User: How does this starting nanobody sit on its target, a PqqD family protein from Gammaproteobacteria?

Target: MDKTQYFYRTAIFTRKDNQVSLVDIEKPDDTTPMEDWMAIVVSLADGRHTVNELIAYMGSQYRSAPQELEDTLHSVLERLQEGKIVQLSEQAVELPYYLAEPIESLDIEKAKKLIKEDGYIHH

Starting nanobody: EVQLVESGGGLVQPGRSLTLSCAASGFTFSKAEMGWYRQAPGKQRELVAAIFEKFTVYADSVKGRFTISRDNAKNSIYLQMNSLRPEDTALYYCAALTFTPGLKRYWGQGTQVTVSS

Modelled complex:
């Protein structure tokens, strides 16, 4: 994995009562909550951070050995890509409106319209 | 079909130890996050411990006392619970978090742990 690449969200999320979850905007009660370490990865996935920056941030948070942390984060990013939650890019990415902020911060009708126009699919 | 089967619960005295086990099937075990949650009467289900690759997470109330481990060859996770307290009394659930086709959490039936004199 090229650590100079940027990582960005491709799944809608909610931040409710300090719990980060993935959510289908059409089924707001059907959430998939994440543990703090995964929540951090998804929260930093704004398209403006590189994999190197993610590794550095997580190293300060968990105090793990750098090599084991790096290998583990590569696996995490691979799984998140397989789940269509995160993607990688050689350039910084500007997120669509409905991915840029947690769903609670959005105009829901505007978000639903843009989701439909873009063809976004919740997985 | 995803199946998670917990075992090892029981009645124990404060200060004693228990080991919970969870056998998993129906998904690619080595690729999943696995974890233990618990629910005491009148309380919401809470995370106890989770493991993914070499990442482990523990609730503050169990740090230093509980240890999660996994054995990919046996498709199993374990929770070693030491220095048990009455506050640890709860129904303990095994959970799996899978990433494909999307992020989804599955639950076992639970195993009761009761810590009492």
């Amino acid at each position: 994995m090229d650590k100079t690449q940027y990582f960005y969200r491709t799944a809608i999320f909610t931040r409710k009562d300090n719990q980060v979850s993935l959510v289908d905007i059409e089924k707001p009660d059907d959430t998939t909550p994440m543990e703090d370490w995964m929540a951090i990865v998804v929260s930093l996935a704004d398209g403006r951070h590189t994999v190197n920056e993610l590794i550095a941030y997580m190293g300060s948070q968990y105090r793990s050995a750098p090599q084991e942390l790096e290998d583990t984060l590569h696996s995490v990013l691979e799984r998140l890509q397989e789940g269509k939650i995160v993607q990688l890019s050689e350039q910084a990415v500007e997120l669509p409106y409905y991915l840029a902020e947690p769903i609670e911060s959005l105009d829901i009708e505007k978000a639903k319209k843009l989701i439909k126009e873009d063809g976004y699919i919740h997985h | 079909e995803v199946q998670l089967v917990e075992s090892g619960g029981g009645l124990v005295q404060p200060g004693r130890s228990l080991t919970l086990s969870c056998a998993a099937s129906g998904f690619t075990f080595s690729k999943a996050e696995m974890g233990w949650y618990r629910q005491a009467p009148g309380k919401q289900r809470e995370l106890v411990a989770a493991i993914f690759e070499k990442f482990t997470v523990y609730a503050d109330s169990v740090k230093g006392r509980f240890t999660i481990s996994r054995d990919n060859a046996k498709n199993s996770i374990y929770l070693q619970m030491n220095s048990l307290r009455p506050e640890d009394t709860a129904l303990y659930y095994c959970a799996a978090l899978t990433f494909t086709p999307g992020l989804k959490r599955y639950w076992g039936q639970g195993t009761q742990v009761t810590v009492s004199s």

Advisor: The binder's CDR2 lies against the target's Trp37 and the helix spanning Glu68 to Arg79. Its CDR3 covers a hydrophobic patch around target Met38, while its Tyr37 and Arg105 make polar contacts with target Glu35. Numbering is sequential along each chain, with no antibody scheme. All structures and binding outcomes here are predictions, with no measurements behind them.

User: Give a verdict on F52M: is predicted binding tighter, looser, or the same?

Advisor: Much tighter, as modelled, so this becomes the current lead. In CDR2, methionine keeps phenylalanine's contacts with target Trp37, Val76 and Arg79 and adds Thr72. Nearby, binder Glu53 gains a hydrogen bond to target Ser75, though binder Lys54 loses its salt bridge to target Glu68. A flexible hydrophobic chain may fit this helix better than a rigid ring.

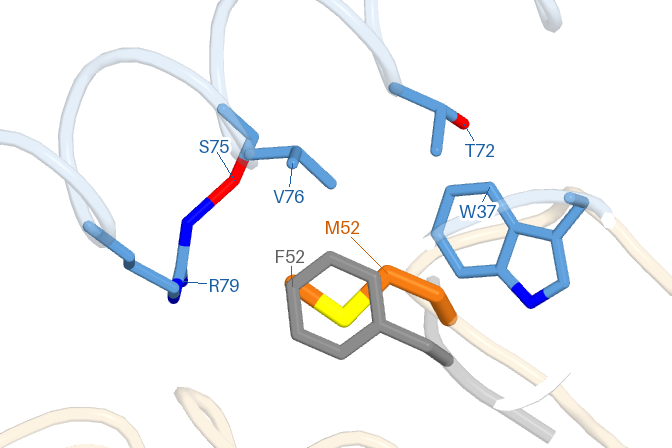
F52M beside target Trp37, Thr72, Val76 and Arg79, with the old side chain gray, the new one orange and target residues blue. Dashes in these pictures mark polar contacts in a single prediction; the text counts only contacts that most of the models share.

User: What does R105K do to the computed strength of the complex?

Advisor: It greatly weakens it in the prediction. Arg105 in CDR3 forms a salt bridge with target Glu35, and the lysine variant has no reliable placement. Since the charge is preserved, arginine's reach and broad hydrogen-bonding tip probably matter.

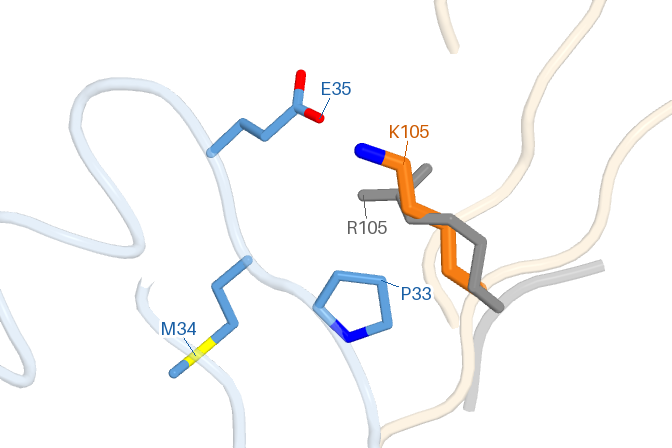
R105K near target Pro33, Met34 and Glu35.

User: Tell me whether the L103Y variant gains or loses predicted affinity.

Advisor: It is expected to lose a great deal. Tyrosine keeps this CDR3 leucine's contacts with target Leu22, Thr32 and Ile85 and adds Met34 and Met38, but the backbone hydrogen bond to Thr32 disappears. So do hydrogen bonds from binder Glu33 to target Trp37 and binder Tyr37 to target Glu35. The larger ring may push polar partners out of alignment.

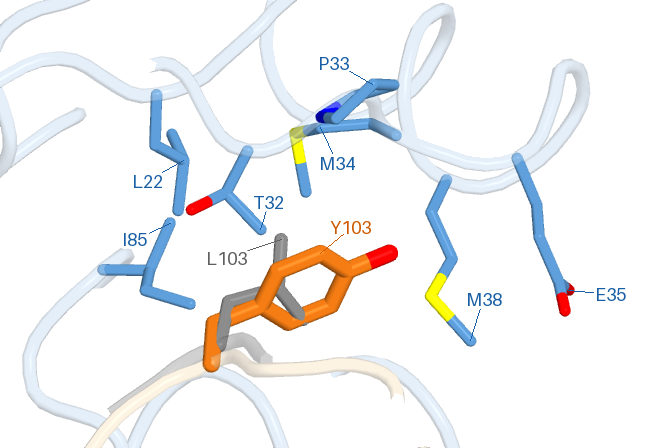
L103Y among target Leu22, Thr32, Met34, Met38 and Ile85.

User: I'd welcome your opinion on whether A50G pushes modelled affinity up or down.

Advisor: Far down, by prediction. Ala50 in CDR2 only grazes target Glu35, yet the glycine variant finds no dependable binding position. That small contact hardly explains the loss, though glycine might loosen the local backbone.

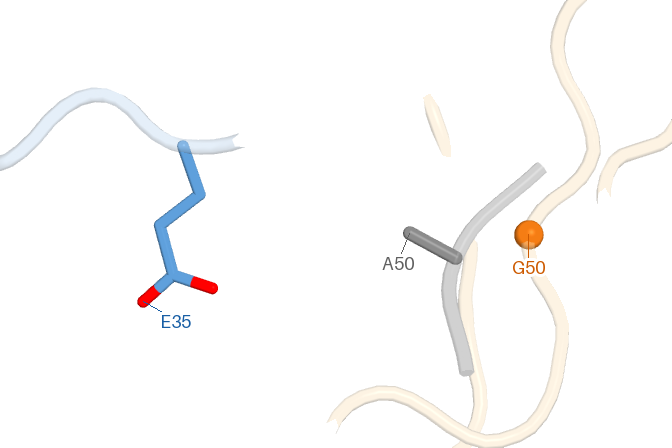
A50G beside target Glu35.

User: Is S30A predicted to bind tighter, looser, or the same?

Advisor: Much looser, as computed. Ser30 in CDR1 just brushes target Arg79, while alanine makes no consistent contact, and binder Glu53 loses its contact with target Thr72. These small changes leave the size of the drop unexplained.

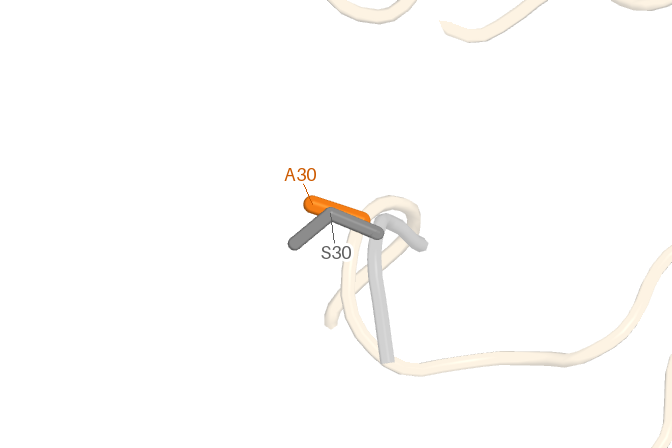
S30A, with no target residue close enough to be drawn.

User: What does K54Y do to the complex's modelled strength?

Advisor: It is predicted to weaken it sharply. Lys54 in CDR2 rests against target Glu68, and with tyrosine the binder cannot be placed with confidence. A flexible, positive side chain plausibly suits this acidic spot better than a neutral ring.

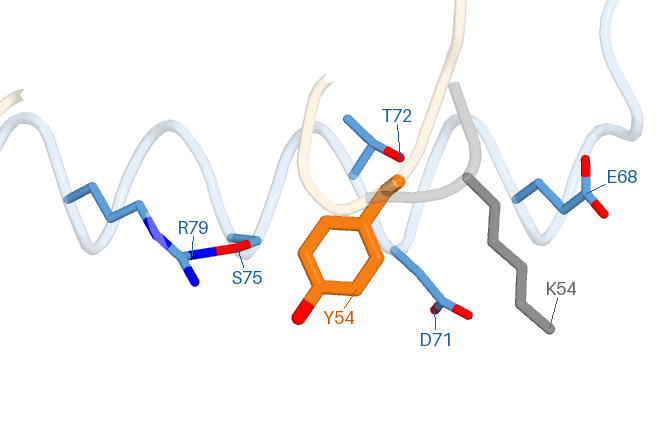
K54Y laid onto the earlier design's pose, near target Glu68, Asp71 and Thr72.

User: Does F55L gain or lose predicted affinity?

Advisor: It loses heavily in the model. Phe55 in CDR2 nestles among target Trp37, Tyr62, Ser64, Leu69 and Thr72, whereas leucine retains only Trp37 and Thr72. Binder Met52 and Glu53 also lose touch with target Thr72, suggesting that the ring helps seat the whole loop.

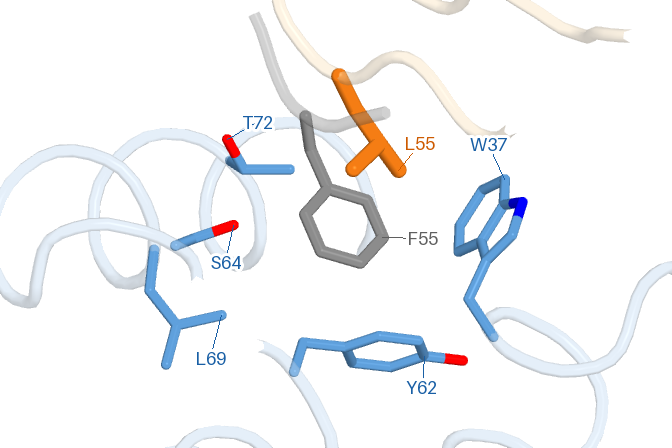
F55L among target Trp37, Tyr62, Ser64, Leu69 and Thr72.

User: Does T56A push expected affinity up or down?

Advisor: Up, according to the prediction, and it joins F52M in the current lead. Neither threonine nor alanine at this CDR2 position touches the target consistently, so contacts do not explain the gain. An effect on loop shape is possible.

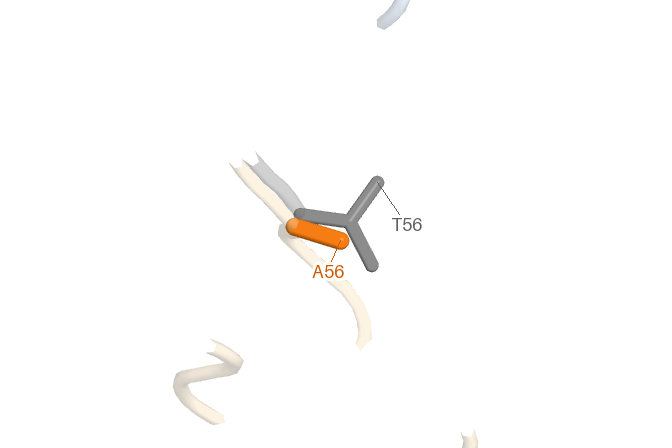
T56A, with no target residue near enough to show.

User: What is the predicted verdict on F55L with T56A in place?

Advisor: Much looser modelled binding, as in the earlier round. Leucine now keeps target Leu69 and Thr72 and reaches Pro66, but gives up Trp37 and Tyr62. Binder Glu33 also loses its hydrogen bond to target Trp37. A new salt bridge from binder Glu53 to target Arg79 apparently cannot compensate.

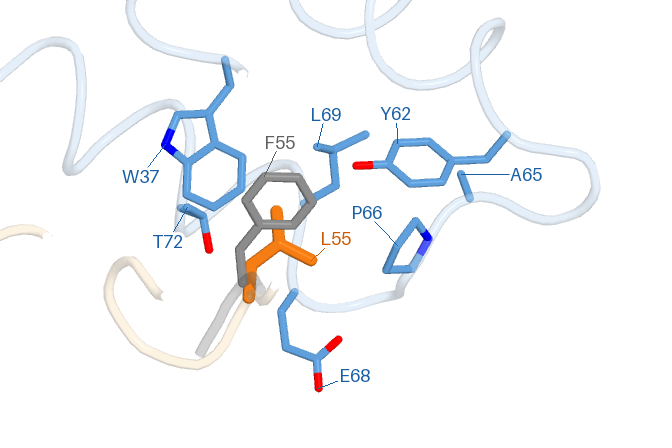
F55L near target Trp37, Tyr62, Pro66, Leu69 and Thr72.

User: How does V57K affect the computed strength of the complex?

Advisor: The predicted complex is far weaker. Val57 in CDR2 lies against target Trp37 and Tyr62, and no convincing arrangement emerges with lysine. Those rings probably favor a compact hydrophobic neighbor over a long, charged one.

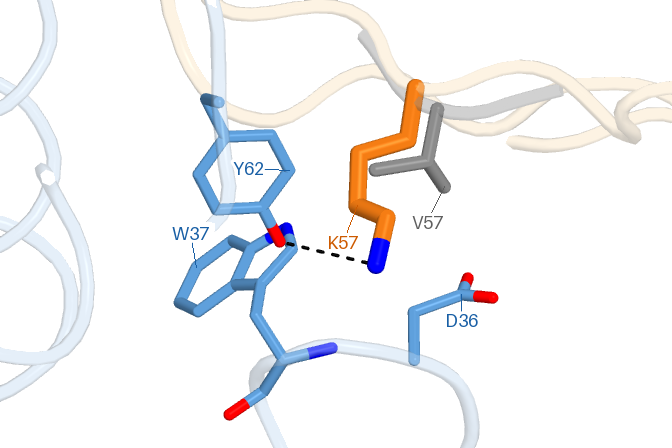
V57K beside target Asp36, Trp37 and Tyr62.

User: Tell me whether F55Y gains or loses modelled affinity.

Advisor: It loses much of its predicted affinity. Binder Phe55 contacts target Trp37, Tyr62, Leu69 and Thr72, while the tyrosine variant's placement is uncertain. The added hydroxyl may crowd the site or be buried without a partner.

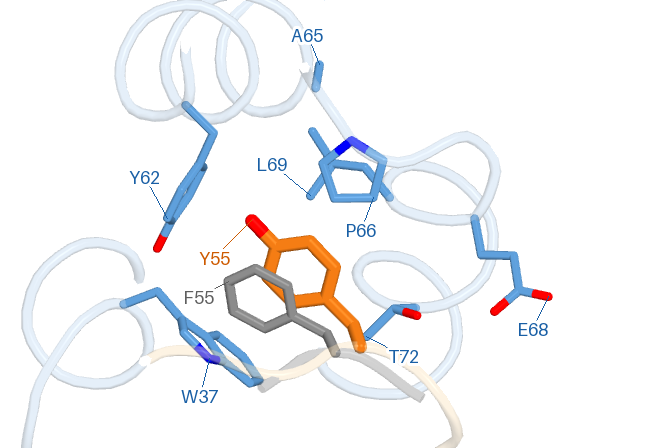
F55Y among target Trp37, Tyr62, Leu69 and Thr72.

User: Does L97Q move predicted affinity up or down?

Advisor: Steeply down, as modelled. Leu97 in CDR3 touches target Met38, and glutamine yields no trustworthy pose. A polar amide is probably a poor match for that greasy methionine surface.

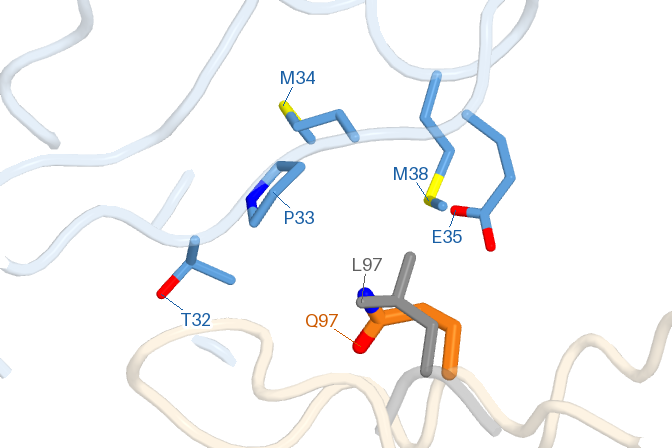
L97Q near target Met34, Glu35 and Met38.

User: Give a verdict on K31A: tighter, looser, or the same in the model?

Advisor: Far looser, by prediction. Lys31 in CDR1 forms a salt bridge with target Glu82 while lying against the similarly charged Arg79. Alanine removes that repulsion, still touches target Arg79 and adds a backbone hydrogen bond to it, but gives up the bridge. That loss may outweigh the gains, which include a salt bridge from binder Glu53 to target Arg79.

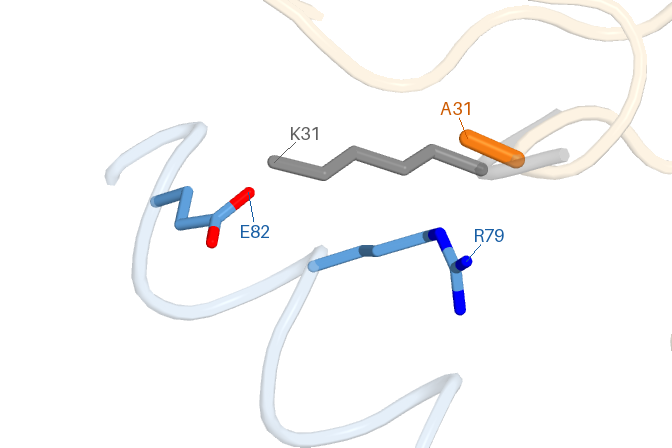
K31A beside target Arg79 and Glu82.

User: What does F55V do to the complex's expected strength?

Advisor: It weakens it severely in the prediction. No reliable pose remains when valine replaces the binder's ring between target Trp37, Tyr62, Leu69 and Thr72. Valine is probably too short to span them, and with the leucine and tyrosine results this suggests a need for a flat, nonpolar ring.

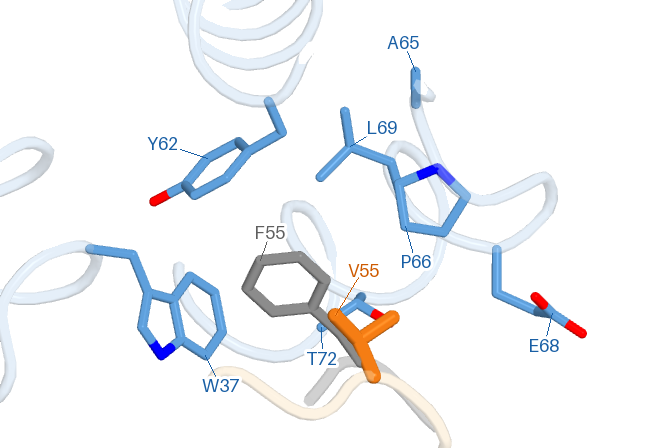
F55V among target Trp37, Tyr62, Leu69 and Thr72.

User: Does the M52Q variant gain or lose computed affinity?

Advisor: It is predicted to lose a lot. In the current lead, Met52 touches target Trp37, Thr72 and Val76, with a backbone hydrogen bond to Thr72. Glutamine is similar in length but leaves the binding position unresolved, so methionine's hydrophobicity probably matters alongside its flexibility.

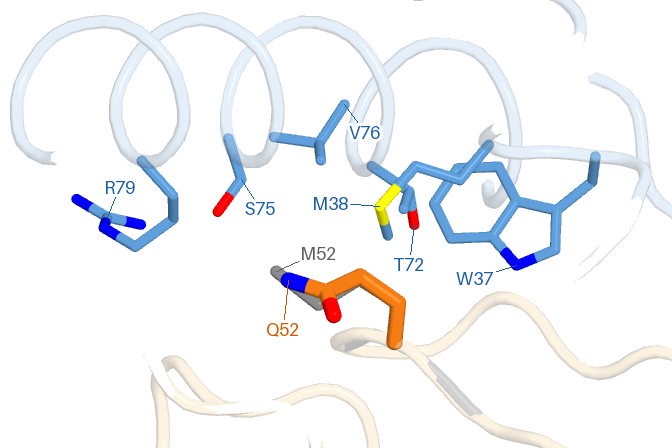
M52Q laid onto the earlier design's pose, near target Trp37, Thr72 and Val76.

User: In your opinion, does E33D push modelled affinity up or down?

Advisor: A long way down, as computed. Glu33 in CDR1 rests on target Trp37 and hydrogen-bonds to it, despite the target's negative Glu35 nearby. Aspartate keeps the charge but gives no dependable pose, perhaps because it cannot reach the tryptophan's ring nitrogen.

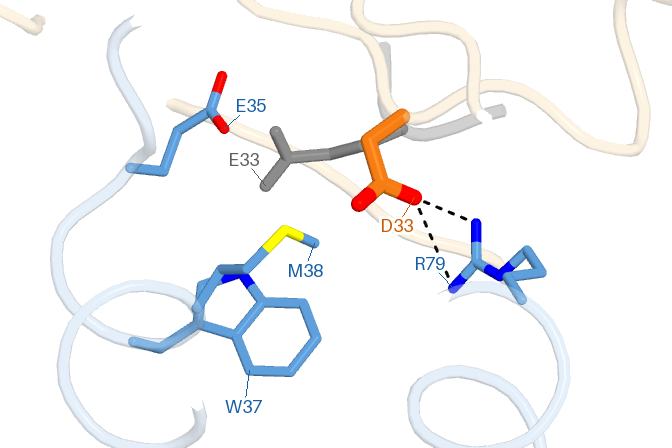
E33D near target Glu35, Trp37, Met38 and Arg79.

User: Is predicted binding tighter, looser, or the same with G102E?

Advisor: Much looser in the model. Gly102 in CDR3 only skims target Gly83 and His123, and the glutamate variant cannot be placed reliably. Those faint contacts explain little, though the loop may need glycine's small size or backbone freedom.

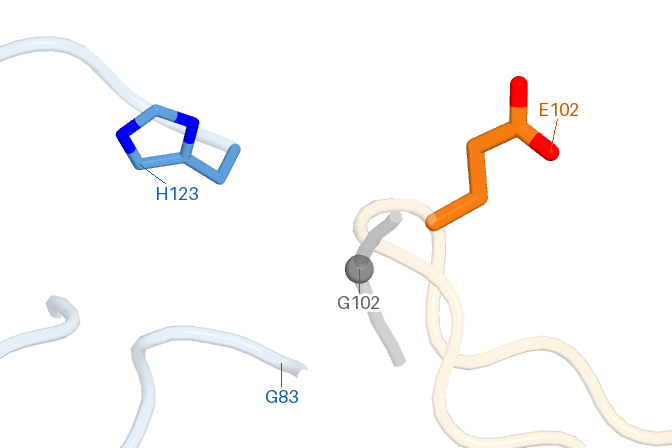
G102E beside target Gly83 and His123.

User: What does E33T do to the predicted strength of the complex?

Advisor: The modelled complex is much weaker. Binder Glu33's hydrogen bond and packing with target Trp37 give way to an uncertain pose. Threonine removes the like charge near target Glu35 but, like aspartate, is shorter than glutamate, which again points to reach.

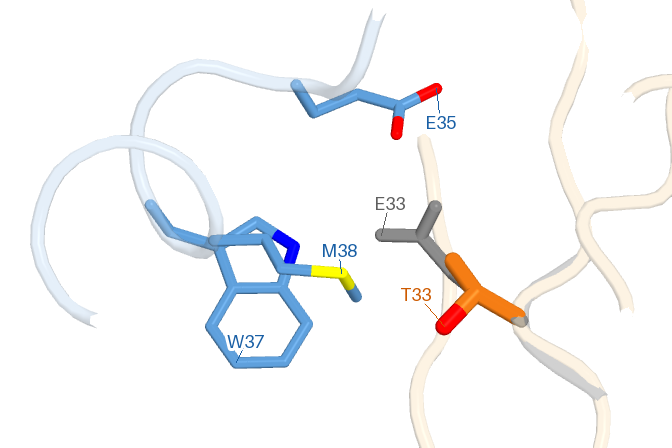
E33T laid onto the earlier design's pose, near target Glu35, Trp37 and Met38.

User: Which design comes out best overall?

Advisor: The one carrying F52M and T56A, which has a confidently modelled interface and is predicted to bind far better than the start.

Its sequence is: EVQLVESGGGLVQPGRSLTLSCAASGFTFSKAEMGWYRQAPGKQRELVAAIMEKFAVYADSVKGRFTISRDNAKNSIYLQMNSLRPEDTALYYCAALTFTPGLKRYWGQGTQVTVSS

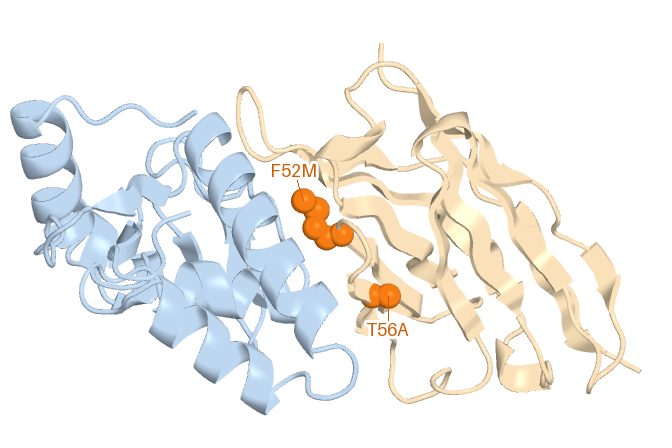
The whole final complex, with the target pale blue, the binder pale orange and the side chains changed by F52M and T56A as orange spheres.

User: What does this target want from a binder?

Advisor: The predictions favor closely fitted hydrophobic side chains around target Trp37, Tyr62 and the neighboring helix: the binder's flexible Met52, aromatic Phe55 and compact Val57. In CDR3, they favor Leu97 against target Met38 and Leu103 against target Leu22 and Ile85. Binder Phe99 also covers target Met38, though no replacement tests it.

The favored polar contacts seem to need long side chains: binder Glu33 to target Trp37, binder Arg105 to target Glu35, and binder Lys31 to target Glu82. Elsewhere on the binder, the predictions prefer Lys54, near target Glu68, along with Ser30, Ala50, Ala56 and Gly102, which make little or no direct contact.

They argue against putting polar groups on the hydrophobic patches, shortening the charged side chains, or adding bulk at binder positions 102 and 103. Even a conservative replacement, or one that adds contacts, can be costly in predicted affinity.